A tyrosine on a loop of the target, a transcriptional regulator from Salinivibrio, marks a site where accessible backbone lies among hydrophobic and charged helical surfaces. Its partner here is an 87-residue minibinder. Every structure described, and every gain, loss or neutral effect, is a computational estimate rather than a measurement.

Target sequence: MNNSLNADEMRAELAADAFVAYVRLLSLHSSDKAQAIKEIAGCTGKSEVTVRGWQKRGVQGRDNAVVMCQFAQLRGFYFGIHMLMPTEKVVARYIDIERARLGYAA

Starting binder: SDEKTVEEAKKELRDLLADFVKKVQELGEGQSEEDIQFEILQFQKKILPKFEKLFNAGGTKEEFKALMKEFNKAADKALEDWKKALN

This is the structural model for those sequences.
Amino acid sequence: MNNSLNADEMRAELAADAFVAYVRLLSLHSSDKAQAIKEIAGCTGKSEVTVRGWQKRGVQGRDNAVVMCQFAQLRGFYFGIHMLMPTEKVVARYIDIERARLGYAA
Amino acid sequence: SDEKTVEEAKKELRDLLADFVKKVQELGEGQSEEDIQFEILQFQKKILPKFEKLFNAGGTKEEFKALMKEFNKAADKALEDWKKALN
């Protein structure tokens, strides 16, 4: 049970969740999810296969995350670097939120 | 096609945007960049299913764009206020 509250695992889960949210937001500004993946691959210079893999692991590499944040701005929505690549502070806050939601009171 | 559901989704989105505007104004000066970004992400995750509800019920992309513009303006203002507080 503590594995789901492990900081490294939580960071990966948060990063993947943020990437999925990014794709969903971009798909509302484009035509669909498939087109959104293609656009991300285009702006990062990565293959679509690589970009689809980020749905499980989060975006890989700070340079790719920076490009994605810039691309979001161009497409008309905000996405910050710490959303795509959560800091230790954010991970700790999310762990506290999950503990409260799950009833881990003390 | 379902006007009642469209109006319900629009109301829910406006309520969420009002809450977001209030929250980020409260966060501006006294918060770190990662705190502000965390709140923005949480609100984006809340609005996504409401936008899906709006589109599935026959809402328009113009309504989406207008609401997203308000959200982006509030996020931009929160980040700008945070930058000023660093000086």

The binder's second helix supplies most of the starting interface, running from target K89 and R93, past the tyrosine, Y78, to target R24 and L28. Its third helix adds further contacts. Each design makes one swap in the reference, the best binder so far.

## Design 1: K83→R

What effect does K83→R have on the binder's affinity for the target?

Predicted affinity increases. Neither lysine nor arginine at this position in the binder's third helix holds a steady contact with the target, so the contacts do not explain the gain. The swap is carried forward in the new reference.

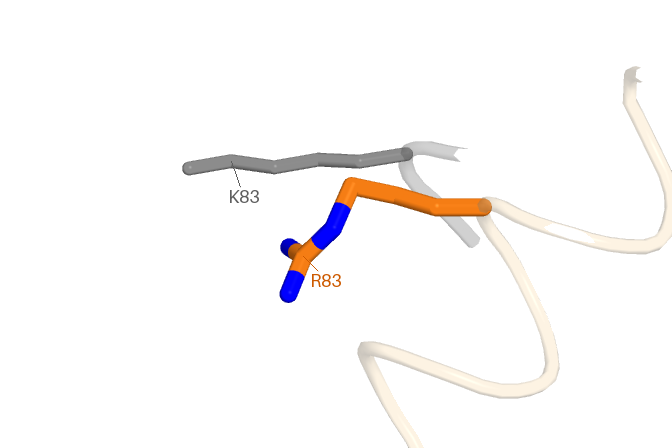
Binder K83→R, with the old side chain gray and the new one orange; target residues, blue in other close-ups, are too distant to appear. Dashes in these pictures mark polar contacts in a single prediction; the discussion ignores those that don't recur across predictions.

## Design 2: Q37→E

Does Q37→E improve binding, or is it a liability?

It's a major liability in the prediction. Binder Q37, in the second helix, hydrogen-bonds to target Y78 and the backbone of I81 and H82, while resting against Y78, G80, H82 and M83. Glutamate keeps much of this but loses the I81 bond and the H82 packing. Binder E34 also parts from target V90, and binder L79 from target Y78. The site probably suits a neutral amide, which can donate hydrogen bonds as well as accept them.

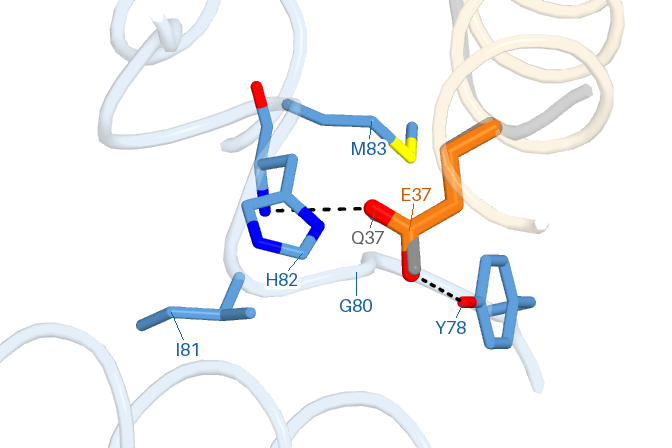
Binder Q37→E with target Y78, G80, I81, H82 and M83.

## Design 3: Q37→L

Does Q37→L compromise recognition of the target?

Yes, predicted recognition is severely compromised. The binder cannot be placed reliably, so leucine's contacts are unknown. Although close to glutamine in size, its side chain cannot hydrogen-bond to target Y78 or the nearby backbone, a likely reason for the loss.

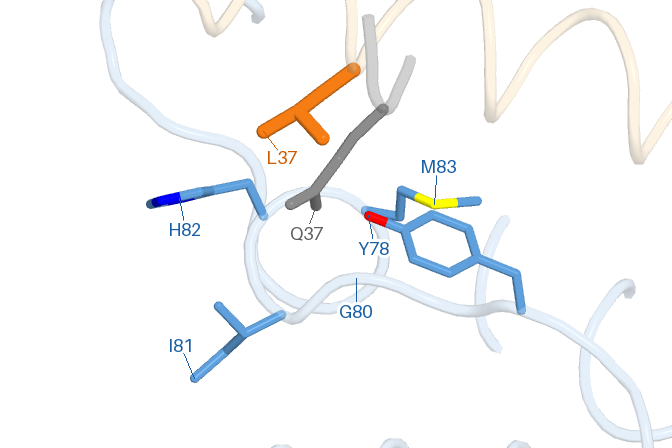
Binder Q37→L with target Y78, G80, I81, H82 and M83.

## Design 4: P49→Q

How does P49→Q affect affinity?

Computed affinity decreases. Binder P49, in the second helix, only grazes target R24, and glutamine finds no lasting partner. Elsewhere, binder K61 and M68 gain contact with target L28 and L25, respectively, while binder F64 loses target H29. These mixed changes offer no clear explanation.

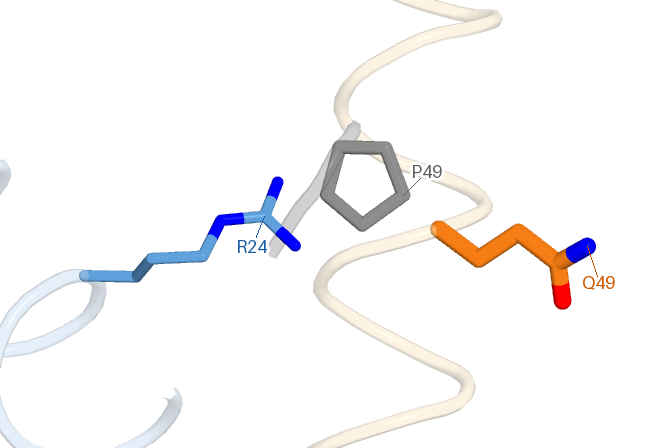
Binder P49→Q beside target R24.

## Design 5: L41→M

Is L41→M an improvement or a liability for binding?

It's a predicted liability. Binder L41 sits in the second helix against target A18, F79 and M83, and methionine touches the same residues. The partners alone do not explain the decline, though branched leucine may fit this hydrophobic patch better than a longer, more flexible chain.

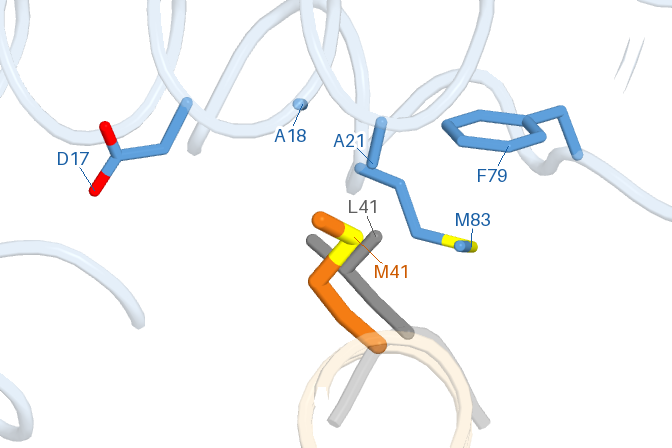
Binder L41→M with target D17, A18, A21, F79 and M83.

## Design 6: Q37→F

Is recognition of the target compromised by Q37→F?

Yes, recognition is expected to suffer greatly. No trustworthy arrangement of the complex emerges, so the ring's contacts cannot be described. Phenylalanine, like glutamate and leucine, lacks glutamine's amide, which supports the inference that target Y78 and the backbone around H82 call for a particular hydrogen-bonding pattern.

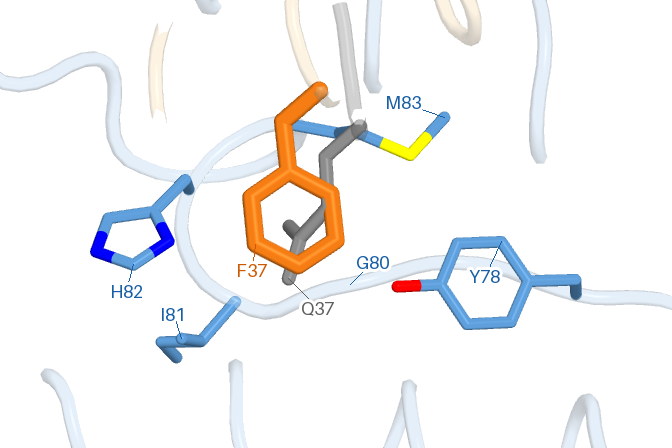
Binder Q37→F with target Y78, G80, I81, H82 and M83.

## Design 7: E52→R

What happens to affinity with E52→R?

Modelled affinity decreases. Binder E52, in the second helix, forms a salt bridge with target R24. Arginine removes that pairing and puts a positive charge near another positive charge, so the loss of attraction, perhaps with some repulsion, plausibly accounts for the result.

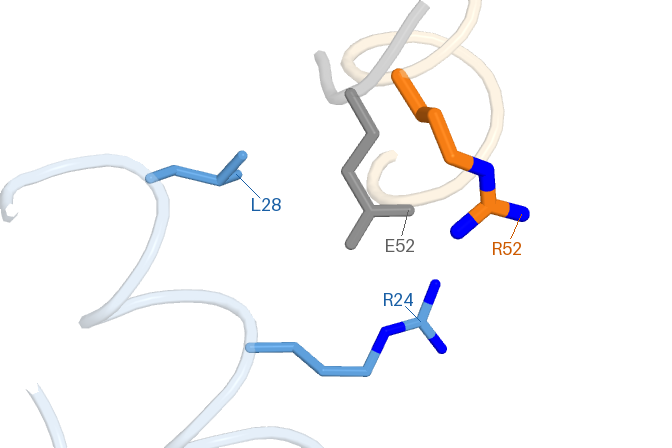
Binder E52→R with target R24 and L28.

## Design 8: E52→L

Does E52→L help binding, or is it a liability?

It's predicted to be a serious liability. Leucine gives up the salt bridge to target R24 and makes no stable contact of its own, although binder F38 gains packing against target I97. Both swaps at position 52 suggest that the negative charge matters, but the contacts do not show why leucine costs more than arginine.

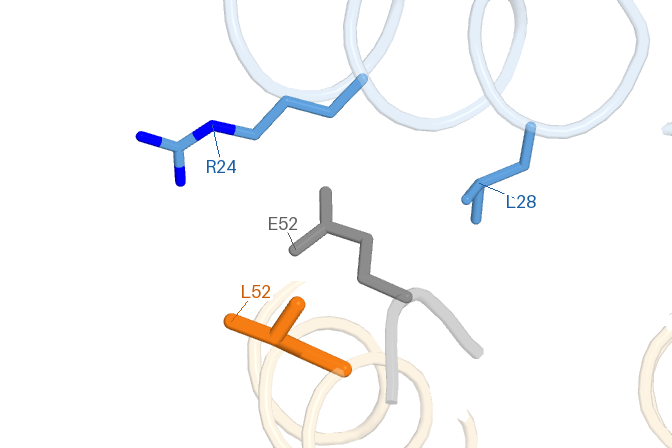
Binder E52→L with target R24 and L28.

## Design 9: L48→M

Does L48→M compromise recognition?

Yes, computed recognition falls sharply. Binder L48, in the second helix, nestles against target A21, R24 and L25. Methionine keeps these neighbors, but binder F51 loses contact with target L28. Leucine's shape may help seat this stretch of helix in a way that hydrophobicity alone cannot.

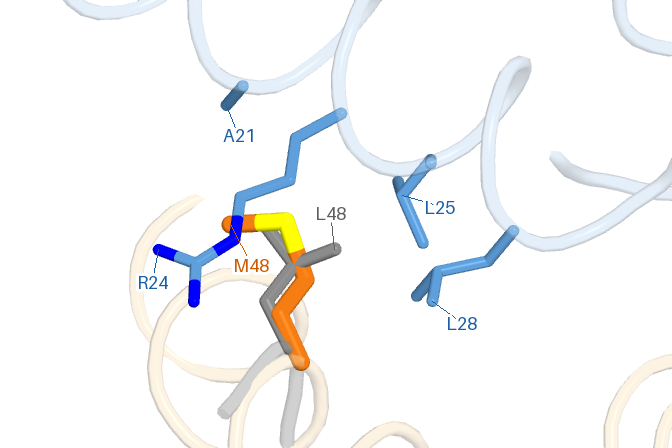
Binder L48→M with target A21, R24, L25 and L28.

## Design 10: F55→E

What is the effect of F55→E on affinity for the target?

Predicted affinity increases greatly. Binder F55, late in the second helix, lies against target L28, whereas glutamate has no persistent target contact. The binder settles differently, and its first helix takes over: K10 and L13 pack against target L28, and binder R14 hydrogen-bonds to that residue's backbone. In exchange, binder L41 and Q44 lose target F79, and Q44 loses its bond to the backbone of target Y78.

The gain therefore seems indirect, arising from the new arrangement rather than from a bond made by glutamate. F55→E joins K83→R in the reference.

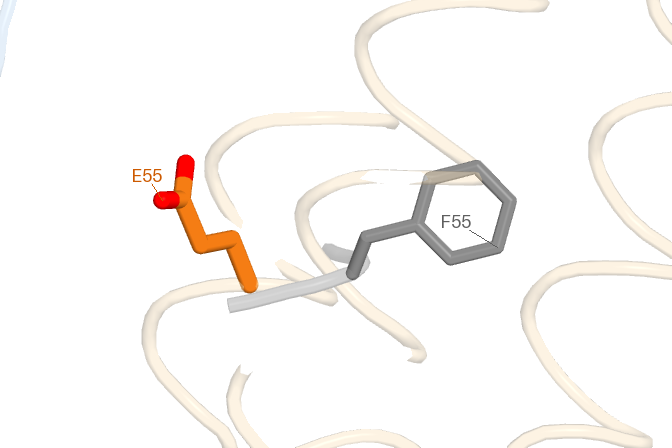
Binder F55→E, with the old binder overlaid on the new pose and no target residue near enough to draw.

## Design 11: L17→F

Does L17→F improve binding, or is it a liability?

It's a large liability for modelled binding. Binder L17, in the first helix, lightly brushes target L25 and L28, while phenylalanine holds no steady contact. Binder K10, L13 and R14 lose their new interactions with target L28, which meets binder F64 instead, and binder Q44 returns to target Y78 and F79. The bulkier ring appears to undo the reference's arrangement.

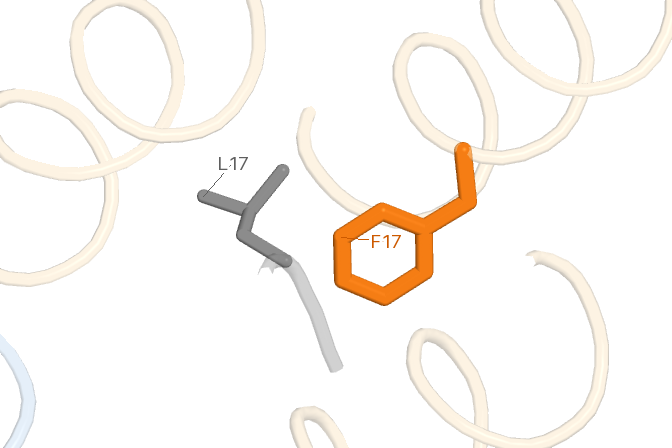
Binder L17→F, with the old binder superimposed on the new pose and no target residue close enough to show.

## Design 12: F38→Y

Does F38→Y impair recognition of the target?

No, predicted recognition is essentially unaffected. Binder F38, in the second helix, lies against target V90, R93, Y94 and I97. Tyrosine retains all but Y94, and binder L41 loses touch with target L14. Either aromatic ring seems able to cover this patch, and the reference keeps phenylalanine.

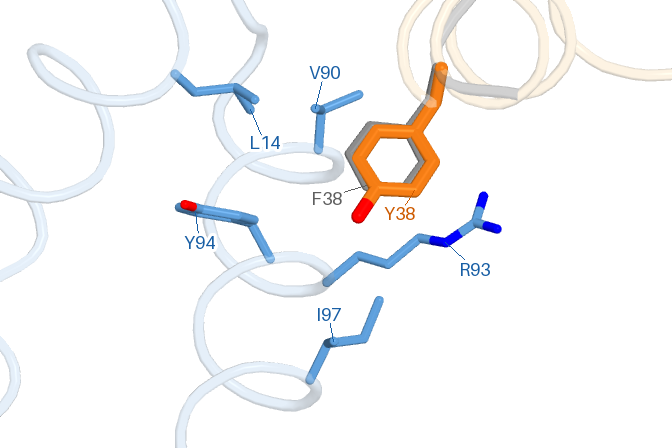
Binder F38→Y with target L14, V90, R93, Y94 and I97.

## Design 13: R14→I

How does affinity respond to R14→I?

Computed affinity drops steeply. Binder R14 reaches from the first helix to hydrogen-bond with the backbone of target L28 and lean against L28 and H29. Shorter, nonpolar isoleucine does neither. Binder K10 and L13 also lose target L28, and binder V21 loses target Y78.

Binder Q44 regains target Y78 and F79, and binder N72 bonds to the backbone of target G76, evidently without compensating. Arginine probably helps anchor the first helix.

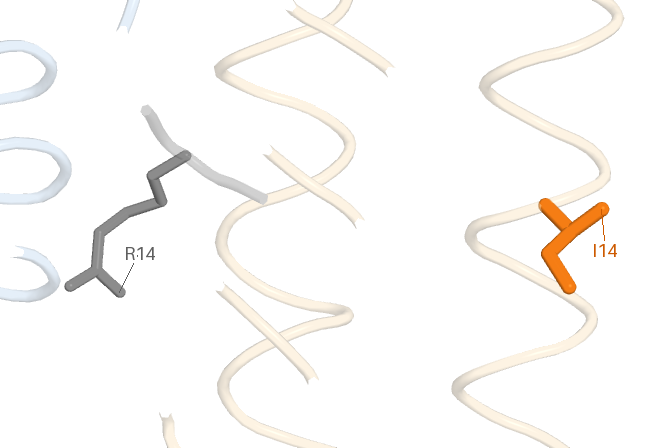
Binder R14→I, with the old binder overlaid on the new pose and no target residue within drawing range.

## Design 14: I40→L

Is I40→L a benefit to binding or a liability?

Neither; it's predicted to be about neutral. Binder I40, in the second helix, touches target Y78 and M83. Leucine keeps only Y78, while binder L17 gains contact with target L25. This position appears to tolerate a change in branching, and isoleucine stays in the reference.

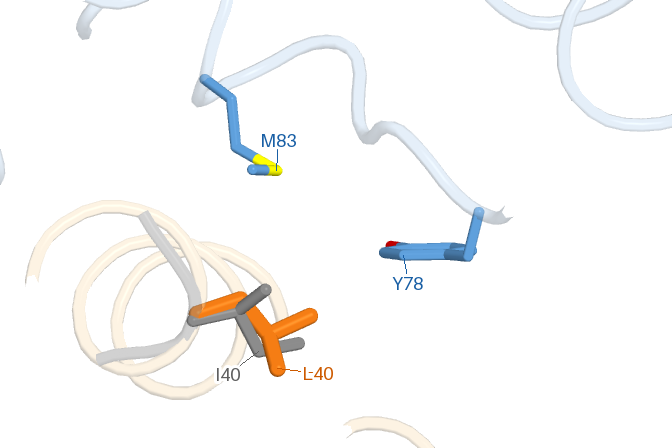
Binder I40→L with target Y78 and M83.

## Design 15: E39→Q

Does E39→Q compromise recognition?

No, modelled recognition hardly changes. Binder E39, in the second helix, forms a salt bridge with target R93, which glutamine merely skims. Binder L41 also loses target L14. The bridge may be dispensable because binder D35 pairs with the same arginine. The reference retains E39.

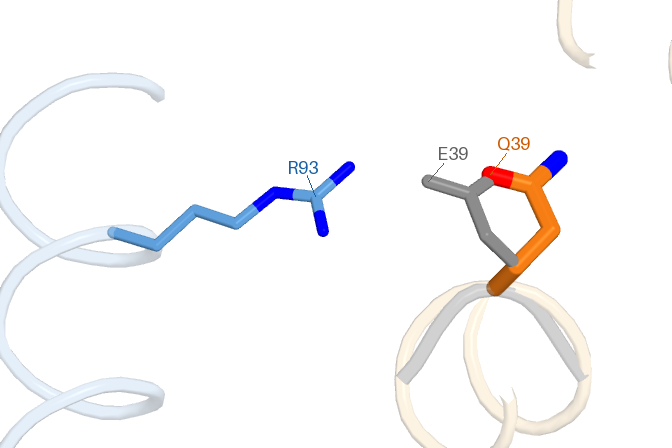
Binder E39→Q beside target R93.

## Design 16: K10→R

What does K10→R do to affinity?

It has no discernible effect on predicted affinity. Binder K10, in the first helix, rests against target L28. Arginine preserves this and adds hydrogen bonds to the backbone of target S27, L28 and S30. These may only repay the cost of displacing water and ordering a flexible side chain. The swap is not carried forward.

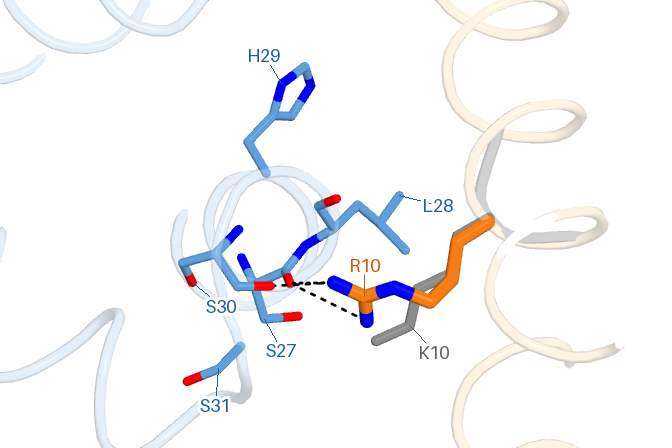
Binder K10→R with target S27, L28, H29, S30 and S31.

## Design 17: E52→D

Does E52→D improve binding, or is it a liability?

Neither; computed binding is about the same. In the current reference, binder E52 forms salt bridges with target R24 and K33 and also packs against K33. Shorter aspartate loses the packing but keeps the bridges. Taken with the arginine and leucine swaps, this suggests that charge matters more than length here. The reference keeps glutamate.

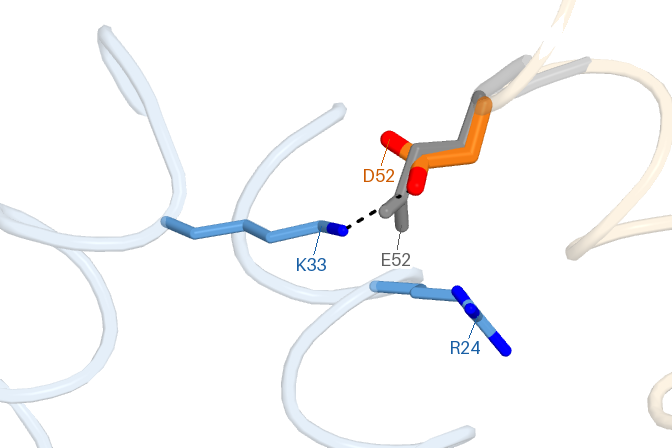
Binder E52→D with target R24 and K33.

The best design overall is Design 10, which carries K83→R and F55→E. It is predicted to bind far better than the starting binder, and its interface is modelled with confidence.

Final binder: SDEKTVEEAKKELRDLLADFVKKVQELGEGQSEEDIQFEILQFQKKILPKFEKLENAGGTKEEFKALMKEFNKAADKALEDWRKALN

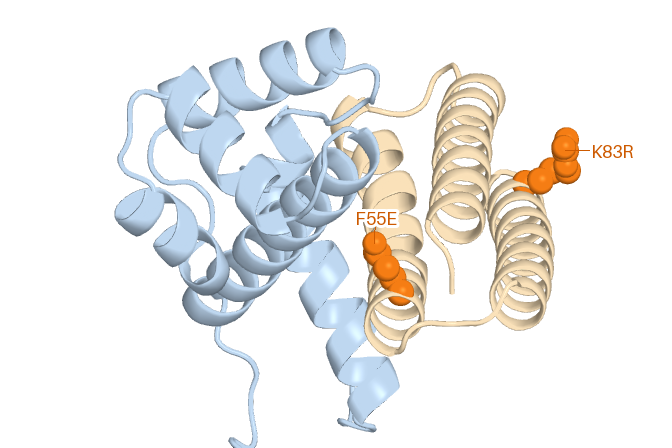
The final complex, with the target pale blue, the binder pale orange and the side chains changed from the start, R83 and E55, as orange spheres.

Along the binder's second helix, the predictions favor glutamine at 37 for target Y78 and the nearby backbone, leucines at 41 and 48 for the surface around target A18, A21 and L25, and an acidic residue at 52 facing target R24 and K33. They allow phenylalanine or tyrosine at 38, isoleucine or leucine at 40, and glutamate or glutamine at 39.

They also favor glutamate over phenylalanine at binder position 55, with the first helix meeting target L28 through R14, L13 and either lysine or arginine at 10. Arginine at binder position 83 and proline at 49 are preferred for reasons the contacts leave unclear. The binder changes they disfavor are removing the amide at 37 or the negative charge at 52, putting methionine at 41 or 48, and disturbing the first helix with isoleucine at 14 or phenylalanine at 17.